Side-chain requirements of a nanobody against a DUF1651 protein

A surface built from strands and loops sets a binder two chemical tasks: covering exposed nonpolar side chains, and replacing the water it strips from nearby polar groups. The site considered here, on a DUF1651 domain-containing protein from Synechococcales, poses both, since it mixes aromatic and aliphatic residues with arginines and accessible backbone. All structures and binding effects described below are computed, not measured.

The target sequence is: MTQMLDTLWLLRTGADGGTEYVCFRGSADPIEMIEAYHLPPQMPLLKKRRWLNQSEAISCRRRLESSEGFRHGTPLF

The starting nanobody is: QLQLVESGGGLVQAGGSMRLSCAASRNDGIYSMGWHRQAPGKQRELVAKITGTTTIYADSVKGRFTISRDNTKNTVYLQMNSLKVEDTAVYYCAAFLLSSFSLYWGQGTQVTVSS

The predicted pose of the binder on its target:
């Protein structure tokens, strides 16, 4: 949990074999949410970056993990 | 601008050892540093990465390669032991910054393992 104080990564395999990433960054309001995609050898692609309060981040994280098949992991970058 | 400078590559016999170094010109905001490699005709692949104190390794190098970081010098090292011919590749230092959401690459250093 030590790395979770500042940064959490959730990963899901994309349809074309790349990886969909969602990153939650920060330990208090506001929390940054980053959505990205990475299909090596291409550069990682930033899709969206936005700021959430803690309640929103918890709800979003729960949905991603329970309903959308995202799992904890670390980026290849 | 962040600049990465690799050193330490070259020719080595199978079973030998080699140490690569990568110095970053700045330390501000680097999220992770690591090494990737690209053999002829293959895609570039992650070899080892360090984020804070957490390390990850490609399965093909586990137990043989060790990544370490000297934060006082903004330098990351790759100690490569028990080298095999299939380790032959151009090795690239990489640094990732969350602020720019970008990978920054060194110019690469050739490692050639002869039998």
């Amino acid at each position: 949990m030590t790395q979770m104080l500042d940064t959490l990564w959730l990963l899901r395999t994309g349809a074309d074999g790349g990886t969909e990433y969602v990153c939650f960054r920060g330990s208090a309001d506001p929390i940054e949410m980053i959505e990205a995609y990475h299909l090596p050898p291409q550069m990682p692609l930033l899709k969206k970056r936005r700021w959430l309060n803690q309640s929103e981040a918890i709800s979003c994280r729960r949905r991603l993990e329970s309903s959308e098949g995202f799992r904890h992991g670390t980026p290849l970058f | 601008q962040l600049q990465l400078v690799e050193s330490g590559g070259g020719l080595v016999q199978a079973g030998g050892s080699m140490r690569l170094s990568c110095a970053a010109s700045r330390n501000d905001g680097i999220y992770s540093m690591g090494w990737h490699r690209q053999a002829p005709g293959k895609q570039r692949e992650l070899v080892a990465k360090i984020t804070g104190t957490t390390t990850i390794y490609a399965d093909s190098v586990k137990g043989r390669f060790t990544i370490s970081r000297d934060n006082t010098k903004n330098t990351v090292y790759l100690q490569m032991n028990s080298l095999k011919v299939e380790d032959t590749a151009v090795y690239y230092c990489a640094a990732f910054l969350l602020s720019s959401f970008s990978l920054y690459w060194g110019q690469g250093t050739q490692v050639t393992v002869s039998s």

Residues are numbered sequentially along each chain, not by an antibody scheme. Each mutant is made from and compared with the baseline, the best design up to that point, and all changes are in the binder.

(1) L98M+F101L alters two CDR3 residues. Leu98 rests against target Trp9 and Arg25, with a backbone hydrogen bond to Arg49, while Phe101 covers target Ile34, Ala36, Pro44, Leu45, Leu46 and Phe77. The pair amounts to a large predicted downgrade to binding. No reliable complex emerges; poorer nonpolar fit is plausible, but neither change is isolated.

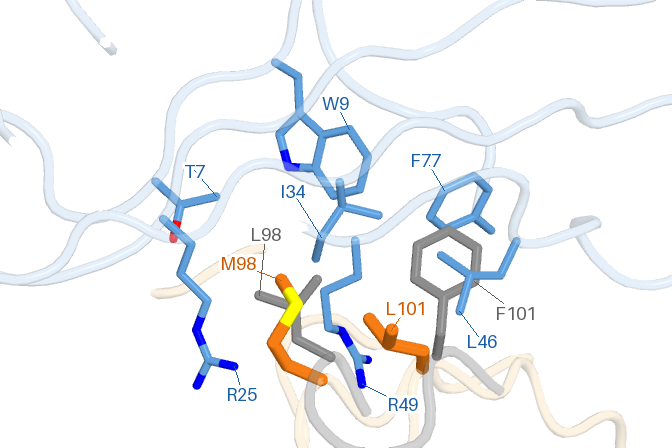
L98M+F101L near target Trp9, Arg25 and Ile34, with old side chains gray, new ones orange and target residues blue. Here and below, any dashes link polar atoms that lie close in one sampled model; the text follows the consensus of the predictions, so the two can differ.

(2) K49W+F101L combines the same Phe101 replacement with a change at CDR2 Lys49, which hydrogen-bonds to the backbone of target Pro75 and Phe77 and lies against Leu76 and Phe77. In the model, this renders the binder far less sticky. Its placement is uncertain, and tryptophan probably cannot reproduce lysine's hydrogen bonds.

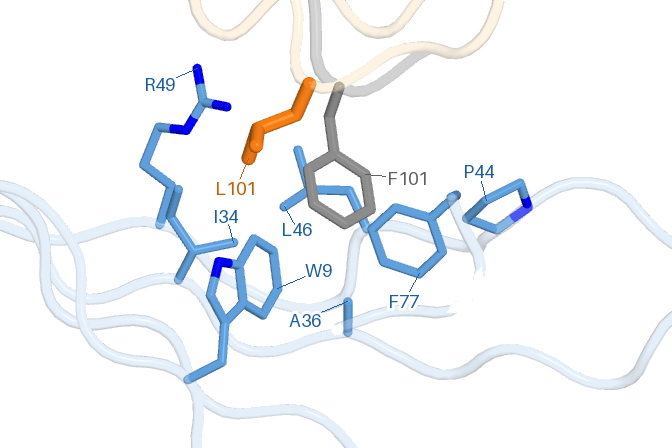
F101L overlaid on the earlier design's pose, near target Ile34, Pro44 and Leu46.

(3) T54Y+F101L again replaces Phe101 on its nonpolar patch, together with CDR2 Thr54, which has no persistent target contact. What the pair does to predicted binding is weaken it greatly. No dependable pose results. F101L, common to all three mutants so far, is the natural suspect, although it is not tested alone.

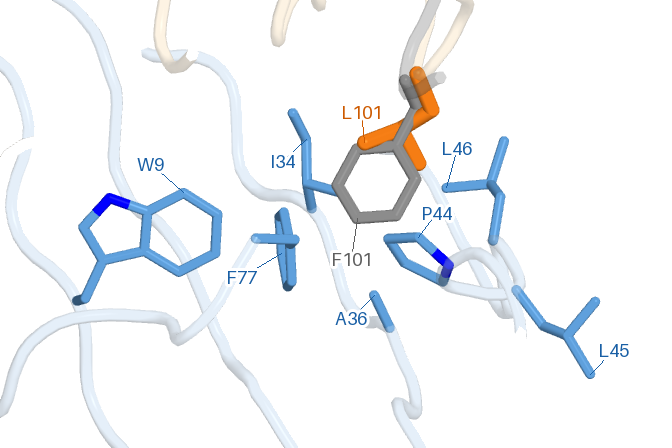
F101L among target Ile34, Ala36, Pro44, Leu45 and Leu46.

(4) T51V+L97V changes a residue in CDR2 and one in CDR3, neither in steady contact with the target. In silico, the pair should raise affinity, and it enters the baseline. Neither valine makes steady contact, but binder Phe96 and Phe101 now reach target Trp9. Binder Gln43 and Lys49 lose packing on target Pro41 and Phe77, respectively, and Leu98 loses its bond to target Arg49. The benefit may be indirect, through loop conformation.

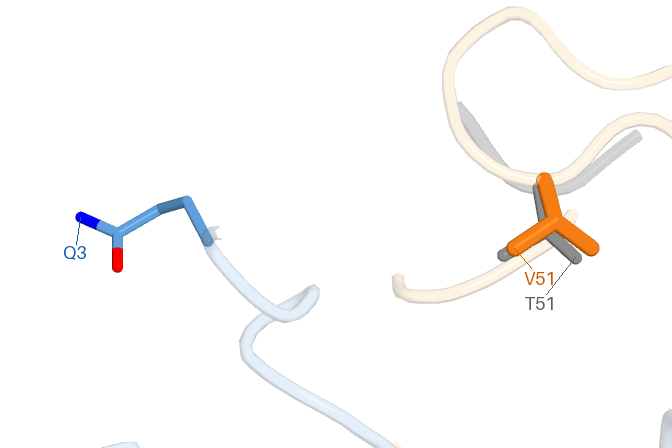
T51V with target Gln3.

(5) K49R keeps the charge of the lysine that bonds to the backbone of target Pro75 and Phe77. Predicted affinity falls sharply. Arginine bonds instead to the backbone of target Leu76 and leans on Phe77. The binder shifts, drawing Phe96 and Phe101 off target Trp9, and Leu103 off target Pro44. Charge alone is apparently insufficient, as the larger guanidinium group needs a different geometry.

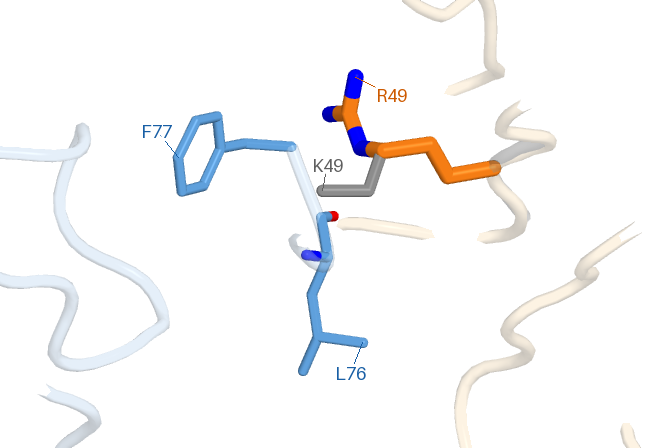
K49R beside target Leu76 and Phe77, with the old binder overlaid on the new pose.

(6) L98I+L103R replaces two CDR3 leucines, the first touching target Trp9, Cys23 and Arg25, the second target Met43 and Pro44. This is best regarded as a severe downgrade to modelled binding. The binder finds no convincing placement. Branching near the backbone at position 98, or a charge against nonpolar surface at 103, could be responsible.

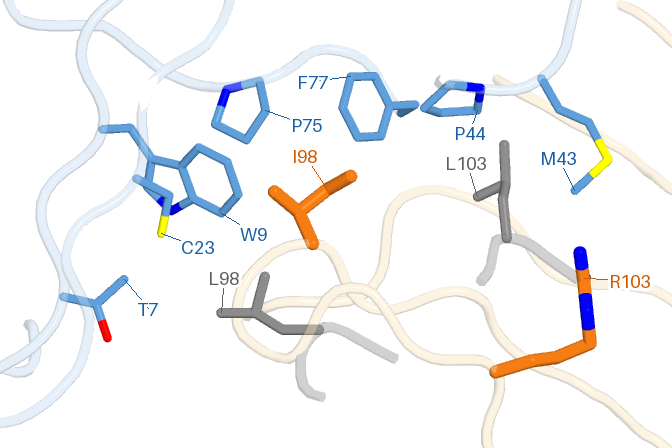
L98I+L103R near target Trp9, Cys23, Met43 and Pro44.

(7) Y31L+F96I removes two aromatic rings. CDR1 Tyr31 contacts target Thr7 and hydrogen-bonds to Trp9, while CDR3 Phe96 meets target Trp9 and Phe77. The changes leave the binder much less sticky in the prediction, with no trustworthy pose. Leucine cannot form a side-chain hydrogen bond, and both replacements lack flat faces that may matter here.

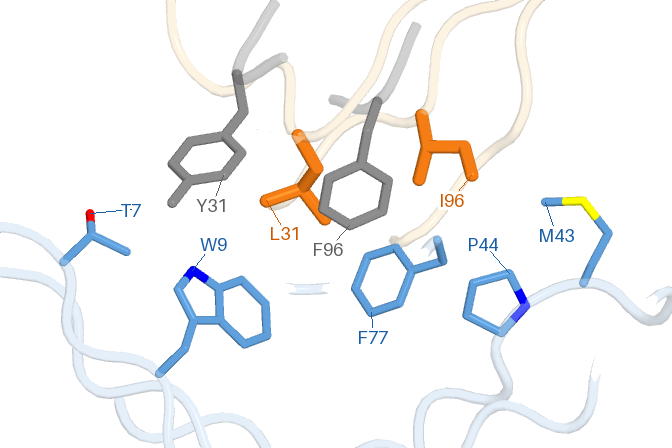
Y31L+F96I near target Thr7, Trp9 and Phe77.

(8) F96M+S100Y exchanges the ring lying against target Trp9 and Phe77 and enlarges CDR3 Ser100, which only grazes target Arg49. The computed effect is to weaken binding greatly. The complex is poorly defined, so loss of the ring cannot be distinguished from possible crowding by tyrosine.

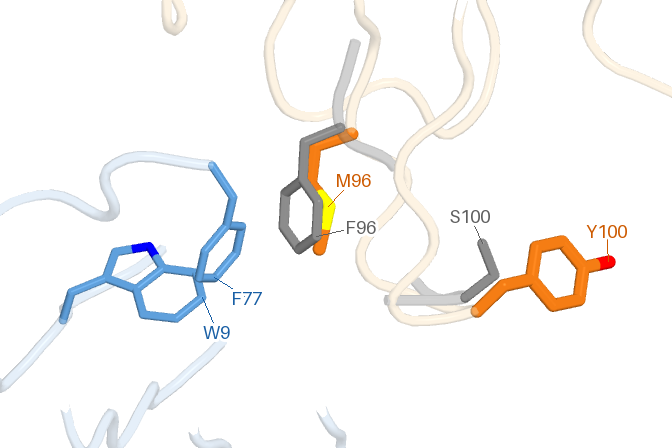
F96M+S100Y with target Trp9 and Phe77.

(9) K49H+S99E alters the lysine bonded to target Pro75 and Phe77, and CDR3 Ser99, which has a backbone hydrogen bond to target Arg49. In silico, the pair should lower affinity substantially. Yet these bonds persist, and His49 packs against target Leu76 and Phe77. Binder Ser32, Val51 and Ile56 even gain contacts with target Phe77, Thr74 and Leu76, respectively. The contacts do not explain this result.

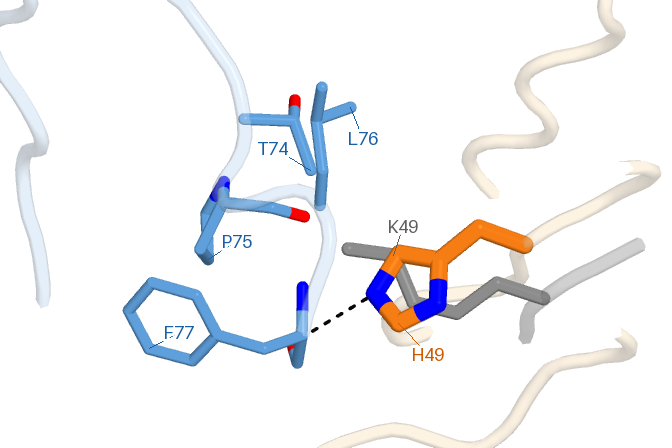
K49H beside target Thr74, Pro75, Leu76 and Phe77.

(10) I56L+S99P changes CDR2 Ile56, which sits against target Thr74, and the serine whose backbone bonds to target Arg49. Predicted affinity drops steeply, and no credible pose is obtained. Proline lacks an amide hydrogen and restricts the backbone, so it may distort CDR3, though I56L could also contribute.

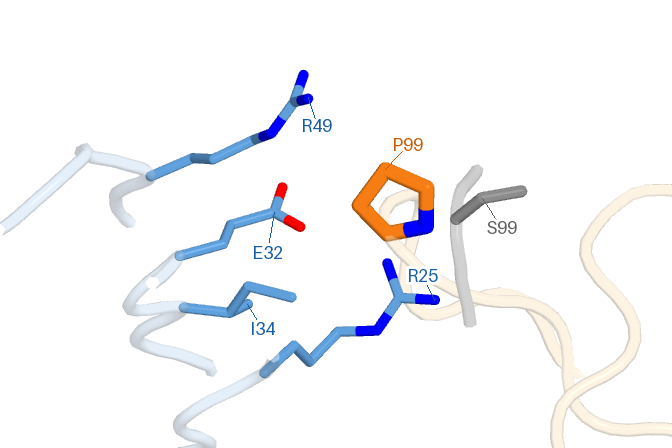
S99P near target Arg25, Glu32, Ile34 and Arg49.

(11) Y31Q+L98W replaces the tyrosine engaging target Thr7 and Trp9 and the leucine touching target Trp9, Cys23 and Arg25. The combination counts as a major predicted downgrade. The bound arrangement is unresolved; both changes border target Trp9 and may spoil the fit around it.

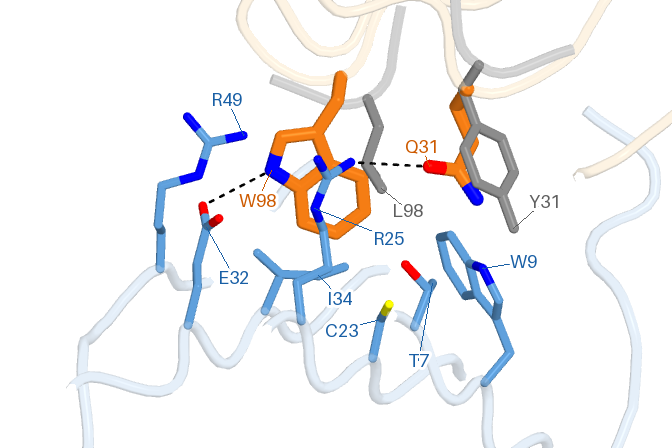
Y31Q+L98W near target Thr7, Trp9, Cys23 and Arg25.

(12) F96V+F101I shrinks both CDR3 phenylalanines. Both touch target Trp9, the first also reaching Phe77 and the second the patch around Ile34 and Leu46. The modelled binder becomes far less sticky and cannot be placed with confidence. The smaller, branched side chains probably leave nonpolar surface uncovered.

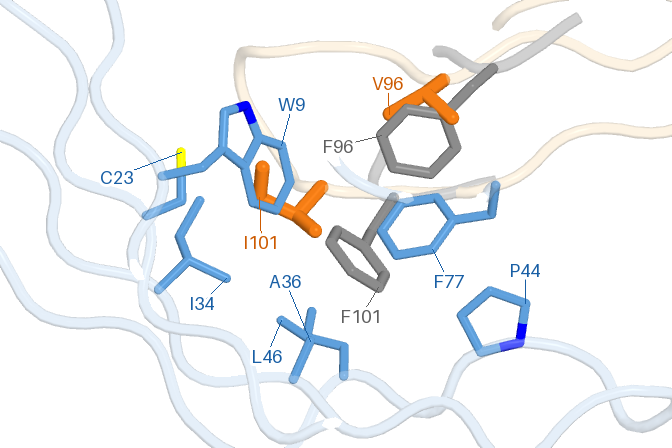
F96V+F101I among target Trp9, Ile34, Leu46 and Phe77.

(13) F101V alone removes the ring that spans target Trp9, Ile34, Ala36, Pro44, Leu45 and Leu46. What this does to predicted binding is weaken it. Valine retains only target Ala36, Pro44 and Leu46, while binder Leu98 picks up target Ile34. This isolated change supports the inference that the patch prefers a broad ring.

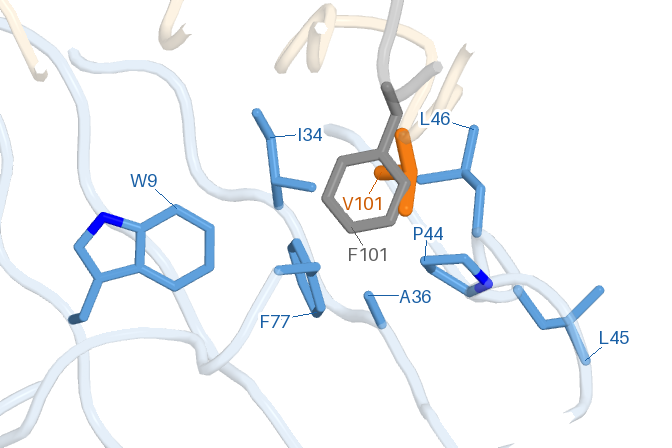
F101V among target Ile34, Ala36, Pro44 and Leu46.

(14) S99T+S102Q changes two CDR3 serines, the first bonded through its backbone to target Arg49, the second without lasting contact. In silico, the pair should raise affinity, and it joins the baseline. Thr99 keeps the bond, and Gln102 finds no steady partner. Binder Leu98 regains its backbone bond to target Arg49, while Phe101 leaves target Trp9. A subtle reseating of the loop is plausible, but neither change can be credited alone.

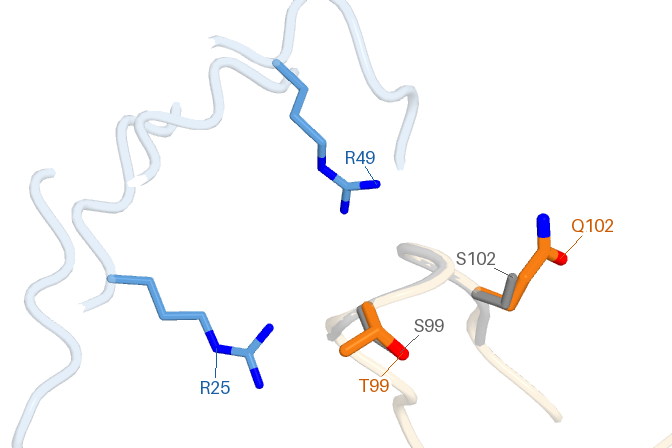
S99T+S102Q with target Arg25 and Arg49.

(15) I30W+Y31T alters CDR1, where Ile30 has no stable contact and Tyr31 lies against target Thr7 and Trp9, hydrogen-bonding to the latter. Predicted affinity goes far down. Neither new residue engages the target steadily, and the pose moves, separating binder His36, Leu103 and Trp105 from target Phe77, Pro44 and Met43, respectively. Tyr31 may help orient the binder, although the added tryptophan could also displace it.

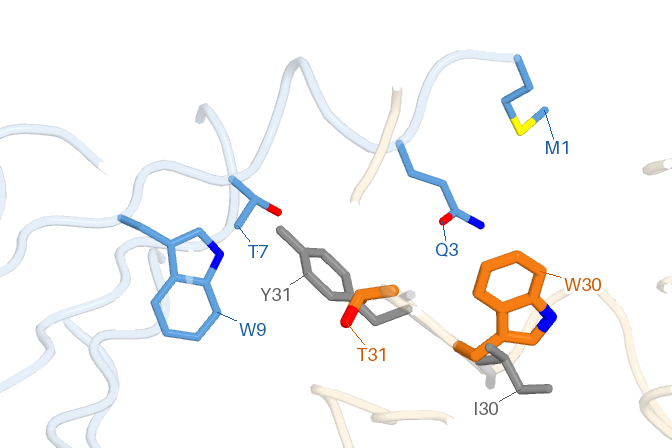
I30W+Y31T near target Met1, Gln3, Thr7 and Trp9.

(16) T99D puts a carboxylate in place of the threonine whose backbone bonds to target Arg49. The change is a predicted upgrade to binding and is retained. Asp99 preserves that bond and adds a salt bridge to target Arg25. Binder Tyr31 gains a hydrogen bond to target Thr7, while Phe96 loses target Trp9. Charge pairing is the likely benefit. Glutamate in mutant 9 forms no such bridge, perhaps because of its length or its different background, which includes K49H.

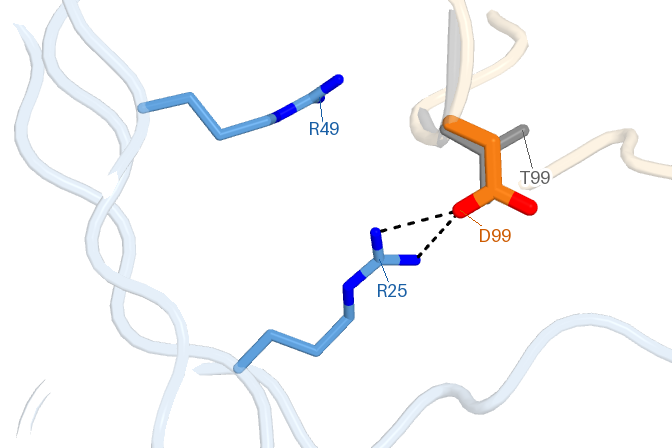
T99D with target Arg25 and Arg49.

The best design overall is mutant 16, which carries T51V+L97V+S99D+S102Q relative to the start. It is predicted to bind far better than the starting nanobody, and its interface is modelled with confidence.

Its sequence is: QLQLVESGGGLVQAGGSMRLSCAASRNDGIYSMGWHRQAPGKQRELVAKIVGTTTIYADSVKGRFTISRDNTKNTVYLQMNSLKVEDTAVYYCAAFVLDSFQLYWGQGTQVTVSS

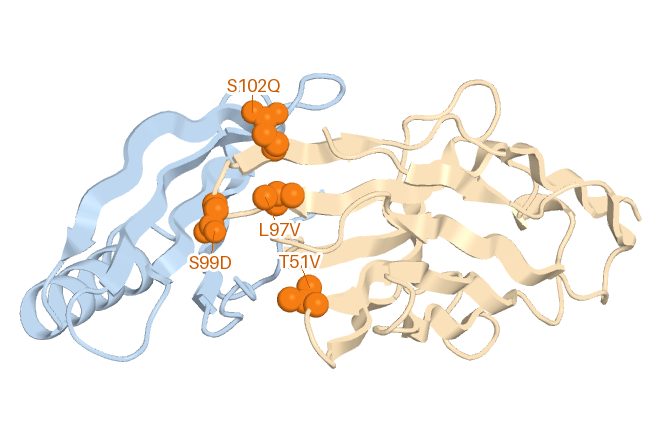
The whole final complex, with the target pale blue, the binder pale orange and side chains that differ from the start as orange spheres.

For this target, the predictions favor a nonpolar CDR3 bordered by precisely placed polar groups. Binder position 101 prefers phenylalanine over the patch formed by target Ile34, Ala36, Pro44, Leu45 and Leu46. Position 49 prefers lysine, bonded to the backbone of the target's C-terminal loop, and position 99 aspartate, paired with target Arg25 while its backbone holds Arg49.

On the less direct evidence of paired changes, the predictions also favor keeping binder Tyr31 against target Thr7 and Trp9, Phe96 against target Phe77, Leu98 against target Trp9 and Arg25, and Leu103 against target Met43. Binder Val51, Val97 and Gln102 accompany improvements without steady contacts of their own. The models disfavor trading the interface rings for smaller side chains and placing arginine at binder position 49; more tentatively, they also argue against proline at 99, a reshaped side chain at 98 and a positive charge at 103.